# Refining a nanobody against a MoaD/ThiS family protein

The starting design is a nanobody that sits across strands and loops of a bacterial MoaD/ThiS family protein. Every structure and every effect on binding described here is computed by a predictive model, not measured. Residues are numbered sequentially along each chain, without an antibody numbering scheme.

Target: MHIVVRLHGSFRVGRFREELRPYPEGTTAAQVVLDLDIPLNQPDIVIVNDERATLDRVLRDGDLLALFPLVAGG

Starting nanobody: QVQLQESGGGLVQAGGSLRLSCAVSGIIFSIYRMYWYRQAPGKQRELVAIIFTDGGTLYADSAKGRFTISRDNTKNTVYLQMDNLKPEDTAVYYCNARKGSADYWGQGTQVTVSS

Predicted complex (target, then binder):
């Protein structure tokens, strides 16, 4: 299974902006976040296929996962 | 009614080229992400390439450097230019359109690469 992962803000530092990544069938958004060495409490907004989602979302092949960090000050 | 119609498949010798097309109707084509998938006999369907609404592209490793995805929003068509074809590229190729929860598939076109 392959997922398009799009990173925003500080998540890009030392990583990438957008990448097609292989994952096992049944992988969740949380498992992708952990694979990227991002603590689960850091994503503020999680988008799957243009819709807001939660980290427990089970991903399908070809899904677009966009991750946005907490914006400071708040 | 949404329809995705692939064409351009066929039999080609190794090292050859084919251009696949997928004509799309029943949606606002310009706002959909477009995907090419393929499925070889006895294997799971696999992603080949993606073209986003802004024209950005991503490729699976098996396609990089050999395949080019493009789109023409005036013709509601997505293309896959396949160069330096190999027997392992033999598969049914499917186009796929996605936006939000919408997920539409074509019927596929056969590509056969002989050695």

In CDR2, the binder's Phe52 and Leu58 rest on the target's strand residues Val4 and Glu18, with framework Leu47 nearby on target Leu20. CDR1's Arg33 hydrogen-bonds to target Asn49 and forms a salt bridge with Asp50. The binder's Tyr35, Tyr37 and Arg98 hold the target loop at Asp61 and Gly62. In CDR3, Gly100 bonds through its backbone to target Asn49 and Asp50, and Asp103 pairs with target Arg60.

## Design 1: Ser101→Thr

Ser101, in CDR3, only grazes the target's Glu51. The edit is predicted to render the binder about as potent as the running best, here the starting design, and is left behind. Threonine makes no lasting contact, so its extra methyl group probably has nothing to rest on.

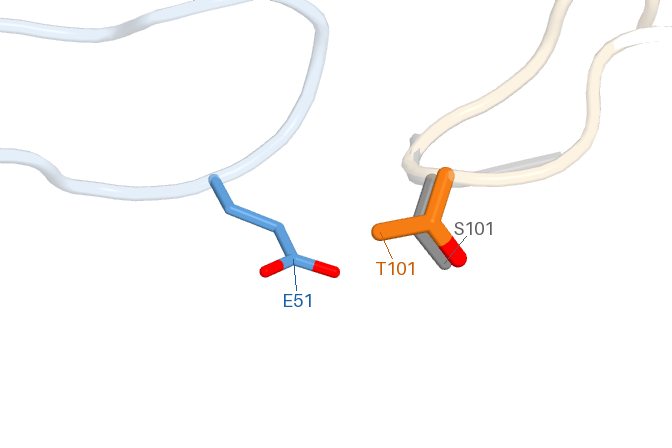
Ser101→Thr beside target Glu51, with the old side chain gray, the new one orange and target residues blue. Throughout, dashed lines are the polar contacts of just the one model drawn; the text goes by what most predictions agree on, which may be fewer bonds.

## Design 2: Arg98→Tyr, Gly100→Thr

Both sites are in CDR3: Arg98 bonds to the backbone of target Asp61 and lies against Gly62, while Gly100 meets target Asn49 and Asp50. The model says these edits greatly weaken the interface, and they are dropped. It finds no reliable pose. Losing arginine's reach or crowding glycine's close approach could each be responsible.

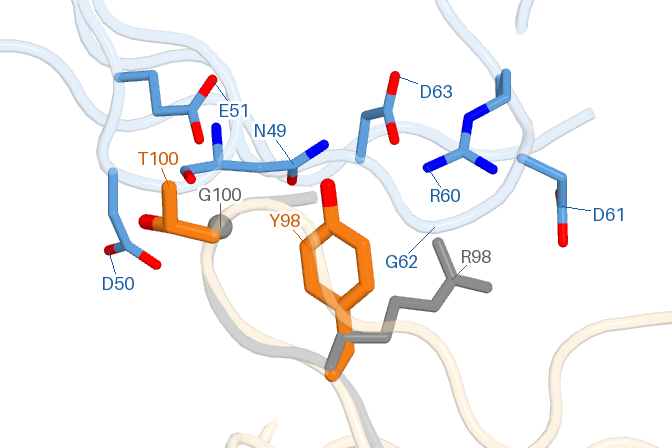
Arg98→Tyr and Gly100→Thr laid onto the earlier pose, near target Asn49, Asp50, Asp61 and Gly62.

## Design 3: Ile28→Thr, Met34→Trp, Lys99→Arg

CDR1's Ile28 and Met34 have no stable contact with the target, and CDR3's Lys99 just brushes its Asp50. The variant's predicted affinity, set against the running best, comes out about even, so nothing is kept. Thr28 and Trp34 stay off the target and Arg99 remains marginal, which fits the unchanged result.

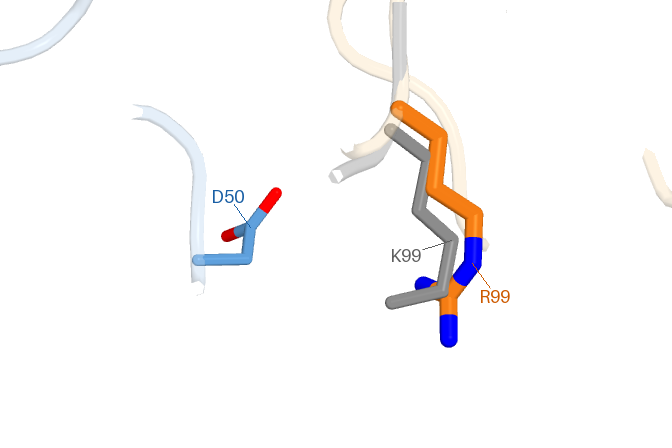
Lys99→Arg beside target Asp50.

## Design 4: Arg98→Asp

This edit alone reverses the charge of the CDR3 residue that holds target Asp61 and Gly62. Evaluated by the model, this binder is expected to bind far more weakly than the running best and is discarded. No dependable pose emerges. Aspartate is short, cannot donate arginine's hydrogen bond, and is probably repelled by the target's Asp61 and Asp63.

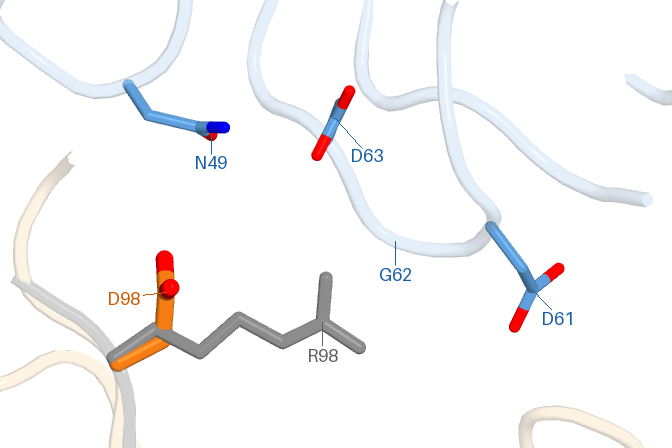
Arg98→Asp laid onto the earlier pose, near target Asn49, Asp61, Gly62 and Asp63.

## Design 5: Ile31→Asn, Phe52→Leu

Ile31 in CDR1 makes no regular contact, while Phe52 in CDR2 presses on target Val4 and Glu18. Where these edits are made, predicted affinity climbs sharply, and this becomes the running best.

Asn31 stays clear of the target, Leu52 only skims its Arg6 and Glu18, and binder Leu47 picks up target His2. These contacts hardly explain so large a gain. A smaller residue at 52 may let the binder settle better, but neither edit is tested alone.

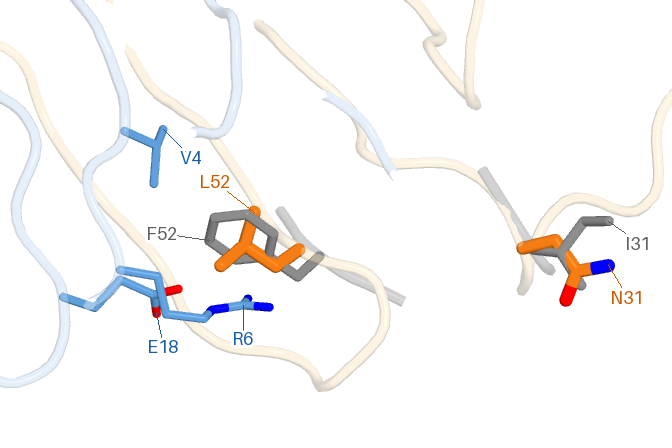
Phe52→Leu and Ile31→Asn, with target Val4, Arg6 and Glu18.

## Design 6: Arg33→Gln, Ser101→Leu

CDR1's Arg33 engages target Asn49 and Asp50, whereas CDR3's Ser101 now has no firm contact. After these edits, the binder is predicted to show a gain in affinity over the running best, and both are carried forward.

Gln33 gives up the salt bridge but keeps the bond to target Asn49 and nestles against Asn49 and Leu64. Leu101 lies on target Arg57 and bonds through its backbone to Arg60. Binder Thr53 now bonds to target Asp50, Asp54 to Arg6, and Tyr37 to the Asp61 backbone, although Leu47 leaves target His2 and Gly100 releases Asp50. The gain may come from this broader reseating.

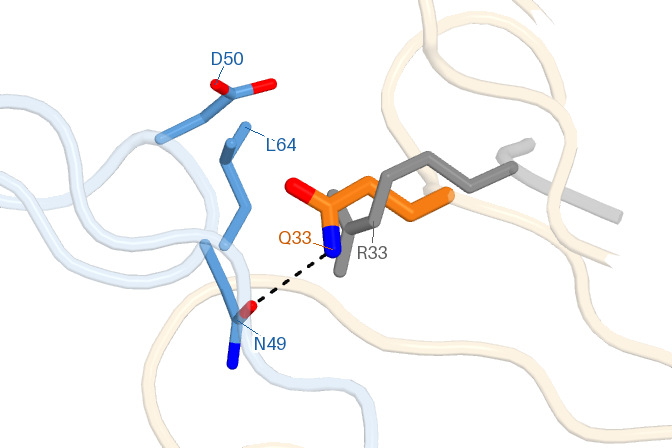
Arg33→Gln with target Asn49, Asp50 and Leu64.

## Design 7: Leu58→Gln, Gly100→Asn, Asp103→Leu

CDR2's Leu58 covers target Val4 and Glu18 through Leu20. In CDR3, Gly100 makes backbone bonds to target Asn49 and Arg60, and Asp103 pairs with Arg60. The edits are expected to render the binder far less potent than the running best and are set aside. The model cannot place the variant with confidence. Packing, a close backbone fit and a charge pair all change at once, so the cause is unresolved.

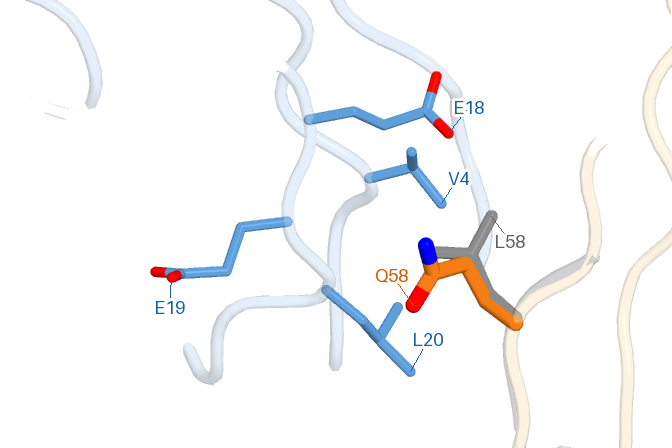
Leu58→Gln laid onto the earlier pose, with target Val4, Glu18, Glu19 and Leu20.

## Design 8: Gly56→Asp

Gly56 in CDR2 has no consistent contact with the target. The model says this edit strengthens the interface, making it the new running best.

Asp56 forms salt bridges with target Arg6 and Arg17 and touches Glu18, while binder Leu52 settles onto target Leu64. The attraction to the arginines apparently outweighs repulsion from Glu18. As a lone edit, it can take the credit.

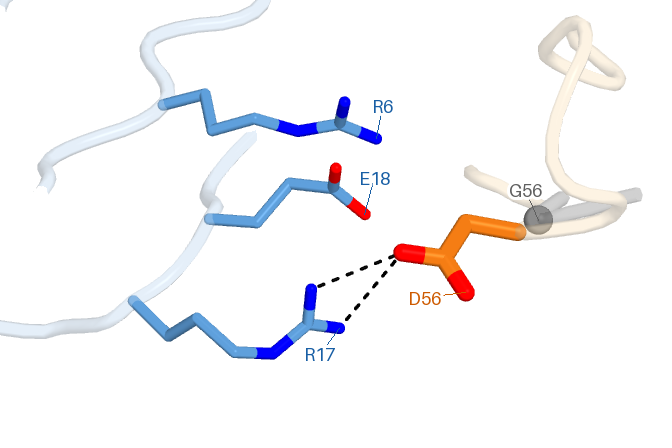
Gly56→Asp with target Arg6, Arg17 and Glu18.

## Design 9: Gln33→Tyr, Lys99→Arg, Ala102→Ser

CDR1's Gln33 sits against target Asn49 and Leu64. In CDR3, Lys99 now pairs with target Glu51, and Ala102 grazes Arg60. The variant's computed affinity comes out behind the running best, which stays in place.

Tyr33 adds hydrogen bonds to target Asp50, Arg99 pairs with Asp50 and Glu51, and Ser102 remains peripheral. Binder Thr53, however, loses its bond to target Asp50. The bulky ring may disturb the fit, and added contacts evidently do not guarantee a better prediction.

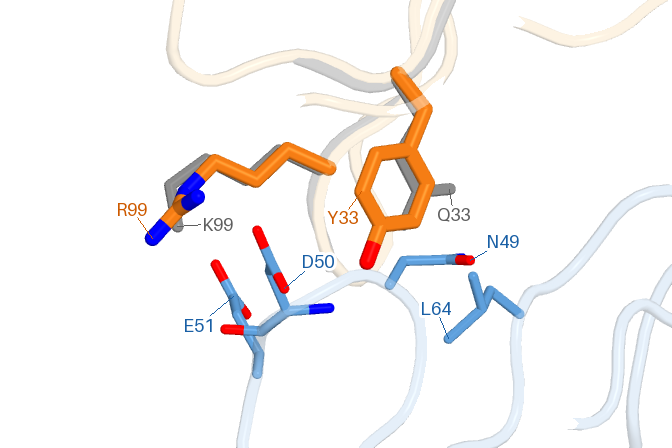
Gln33→Tyr and Lys99→Arg with target Asn49, Asp50, Glu51 and Leu64.

## Design 10: Asn31→Ser, Leu58→Ile, Tyr59→Trp

CDR1's Asn31 lightly touches target Asp50. In CDR2, Leu58 spans target Val4 and Glu18 through Leu20, and Tyr59 skims Leu20. On evaluation, this binder is predicted to bind more weakly than the running best and is not kept.

Ser31 and Trp59 remain marginal, and binder Lys99 gains packing on target Glu51. Ile58 retains target Val4 and Leu20 but leaves Glu18 and Glu19 with nothing in exchange, a plausible source of the loss.

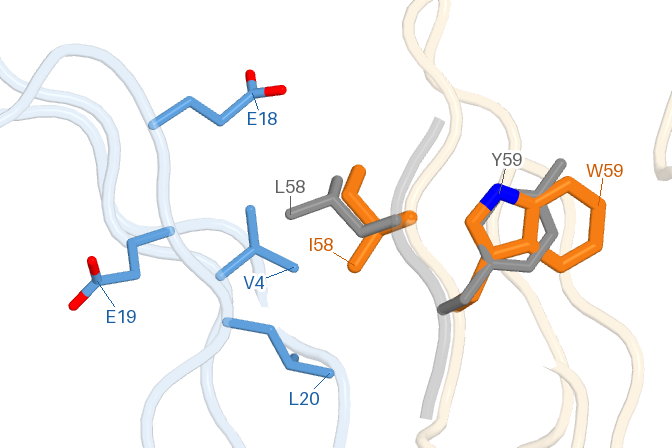
Leu58→Ile and Tyr59→Trp with target Val4, Glu18, Glu19 and Leu20.

## Design 11: Tyr35→Leu, Leu58→Asn, Lys99→Arg

CDR1's Tyr35 bonds to and rests on target Gly62, CDR2's Leu58 covers the strands around target Glu18, and CDR3's Lys99 pairs with target Glu51. Where these edits are made, modelled affinity climbs, and all three enter the running best.

Leu35 still touches target Gly62, whose backbone bond passes to binder Gln33 as that residue leaves target Leu64. Binder Ile50 and Tyr37 close in on the same loop, perhaps using room freed by the smaller leucine. Asn58 keeps target Val4 and Leu20 while hydrogen-bonding to Glu18, which isoleucine cannot do. Arg99 holds target Glu51 and adds the Asp50 backbone. The edits' individual shares are unknown.

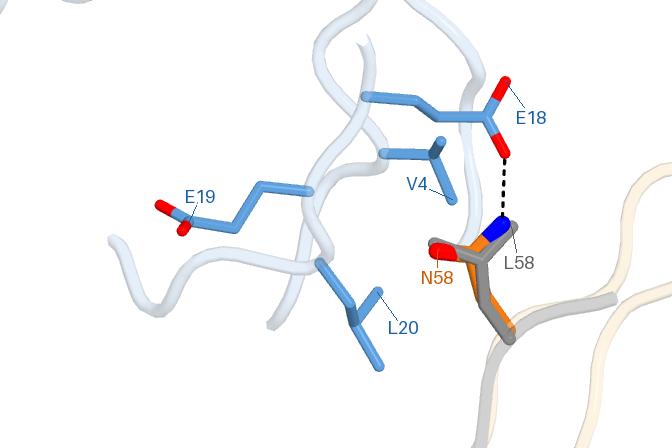
Leu58→Asn with target Val4, Glu18, Glu19 and Leu20.

## Design 12: Gln33→Arg, Asn58→Leu, Arg98→Lys

CDR1's Gln33 links target Asn49 and Gly62, and CDR2's Asn58 bonds to target Glu18. CDR3's Arg98 holds target Asp61 and Gly62 and now pairs with Asp63, though it lies near the like-charged Arg60. After these edits, the binder is expected to show a large loss in affinity, and the running best stands.

Arg33 keeps the hydrogen bonds, but Leu58 can only pack against target Glu18, and Lys98 retains just Gly62. Binder Leu35, Tyr37 and Ile50 all lose contacts at target Asp61 and Gly62, suggesting a looser hold on that loop.

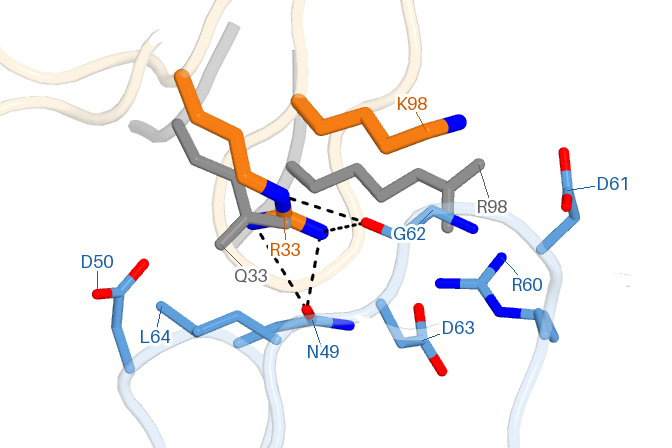
Gln33→Arg and Arg98→Lys with target Asn49, Asp61, Gly62 and Asp63.

## Design 13: Leu101→Pro, Ala102→Leu

In CDR3, Leu101 lies on target Arg57 and makes a backbone bond to Arg60, which Ala102 only brushes. The edits are predicted to leave the binder about as potent as the running best and are not adopted. Pro101 loses target Arg57 but keeps the backbone bond, and Leu102 stays marginal. Leucine's packing at 101 therefore seems dispensable.

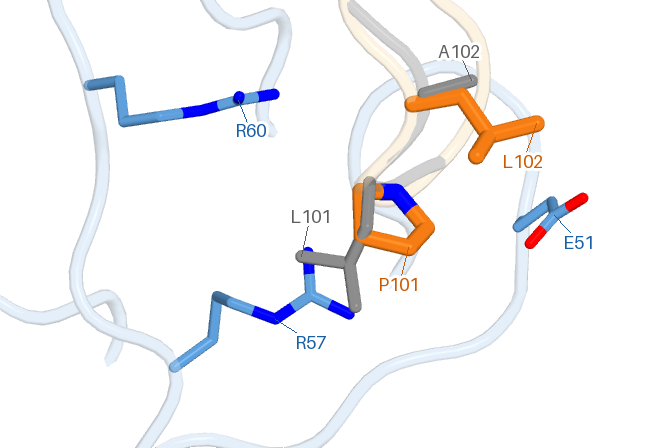
Leu101→Pro and Ala102→Leu with target Glu51, Arg57 and Arg60.

## Design 14: Gln33→Arg, Asn58→Leu

These edits repeat Design 12 with Arg98 intact, replacing the binder residues that bond to target Asn49, Gly62 and Glu18. The model says they greatly weaken the interface, so they are dropped.

Again the bond to target Glu18 goes, and binder Leu35, Tyr37 and Ile50 lose the same loop contacts. Binder Asp54 also ends up near the like-charged target Glu18. The drop thus does not require Lys98. Arg33 may be too long for this tighter arrangement, but its effect cannot be separated from that of Leu58.

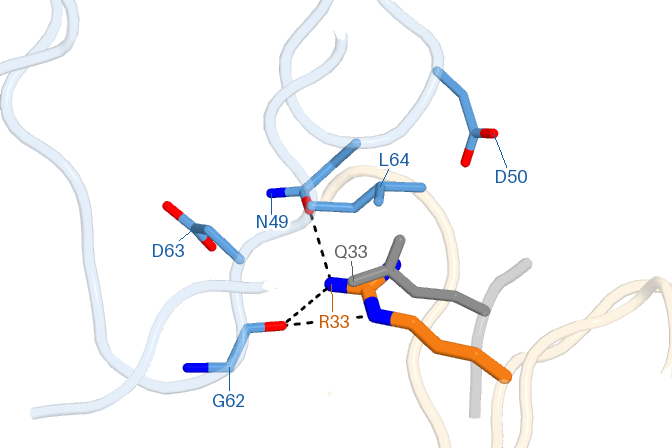
Gln33→Arg with target Asn49, Asp50, Gly62 and Leu64.

## Design 15: Leu52→Tyr, Asp54→Pro, Tyr59→Asn

In CDR2, Leu52 rests on target Leu64, Asp54 pairs with target Arg6, and Tyr59 grazes target Leu20. The variant's predicted affinity comes out far behind the running best, and it is discarded. No trustworthy pose is found. A ring at 52 may crowd the interface, while proline removes a charge and could distort the loop.

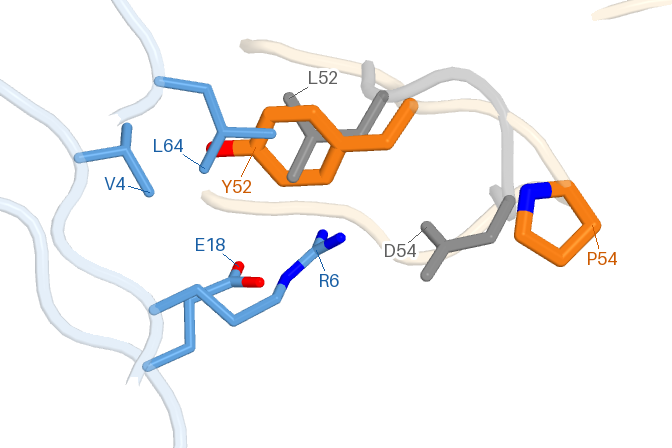
Leu52→Tyr and Asp54→Pro laid onto the earlier pose, with target Val4, Arg6, Glu18 and Leu64.

## Design 16: Leu52→Phe, Asp54→Ser, Arg99→Lys

CDR2's Leu52 and Asp54 meet target Leu64 and Arg6, respectively, and CDR3's Arg99 holds target Asp50 and Glu51. Once evaluated, this binder is expected to bind far more weakly than the running best and goes no further.

Phe52 reaches target Val4 as well as Leu64, and Lys99 keeps only Glu51. Ser54 scarcely meets target Arg6, which binder Asp56 also releases, while binder Gln33 and Ile50 lose target Gly62. Lost charge pairing and an oversized residue at 52 are both plausible causes, the latter consistent with Designs 5 and 15.

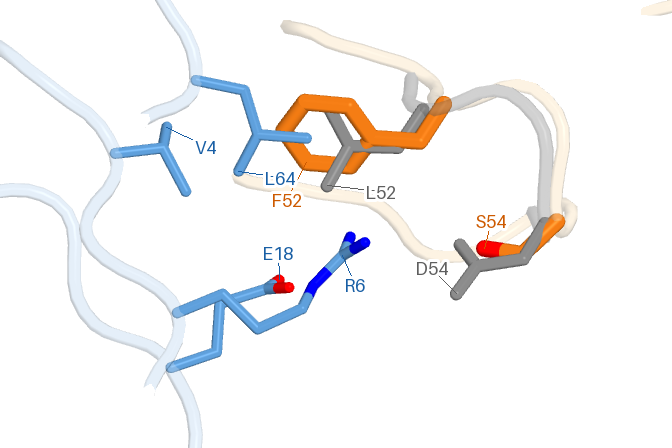
Leu52→Phe and Asp54→Ser with target Val4, Arg6, Glu18 and Leu64.

## Design 17: Gln33→Tyr, Arg99→Tyr

CDR1's Gln33 bridges target Asn49 and Gly62, while CDR3's Arg99 bonds to the target's Asp50 backbone and pairs with Glu51. Where these edits are made, computed affinity slips, and the running best is unchanged.

Tyr33 keeps those bonds and adds target Leu64, but Tyr99 merely rests on Asp50, without the salt bridge. Binder Ile50 loses target Gly62, Gly100 loses Arg60 and, as in Design 9, Thr53 loses Asp50. Both the ring's bulk at 33 and the missing charge at 99 may contribute.

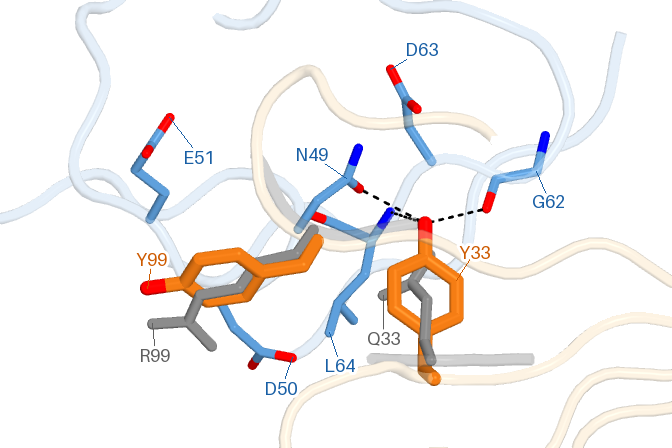
Gln33→Tyr and Arg99→Tyr with target Asn49, Asp50, Glu51, Gly62 and Leu64.

## The final design

Design 11 is the best overall, with a confidently modelled interface and predicted binding far better than the start. It carries Ile31→Asn, Arg33→Gln, Tyr35→Leu, Phe52→Leu, Gly56→Asp, Leu58→Asn, Lys99→Arg and Ser101→Leu.

Final nanobody: QVQLQESGGGLVQAGGSLRLSCAVSGIIFSNYQMLWYRQAPGKQRELVAIILTDGDTNYADSAKGRFTISRDNTKNTVYLQMDNLKPEDTAVYYCNARRGLADYWGQGTQVTVSS

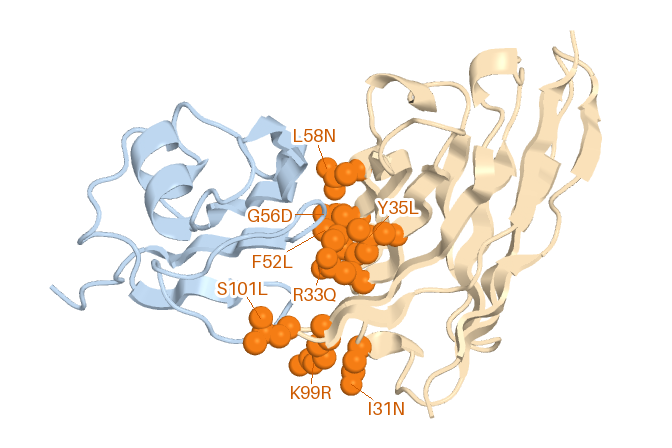
The final complex, with the target pale blue, the binder pale orange and the side chains that differ from the start as orange spheres.

## What this target wants from a binder

The predictions favor matching the target's charges patch by patch. Aspartates at binder positions 54 and 56 meet target Arg6, with Asp56 also reaching Arg17, and Asp103 meets target Arg60. Arginine at binder position 98 suits the target's Asp61 to Asp63 loop, and a positive residue at 99 suits its Glu51. The clearest single-edit evidence supports Asp56 and Arg98.

Elsewhere they favor modest side chains: glutamine at 33 to link target Asn49 and Gly62, leucine at 35 and 52 against target Gly62 and Leu64, and asparagine at 58 to bond with target Glu18. Binder Tyr37 and Ile50 complete the hold on the target's Asp61 and Gly62, and glycine at 100 allows close backbone pairing with its Asn49. Binder positions 101 and 102 appear more tolerant.

The predictions argue against an acid at 98. More tentatively, because the edits came in groups, they disfavor aromatic rings at 33 and 52, restoring Arg33 with Leu58, removing the charge at 54, and adding a side chain at 100.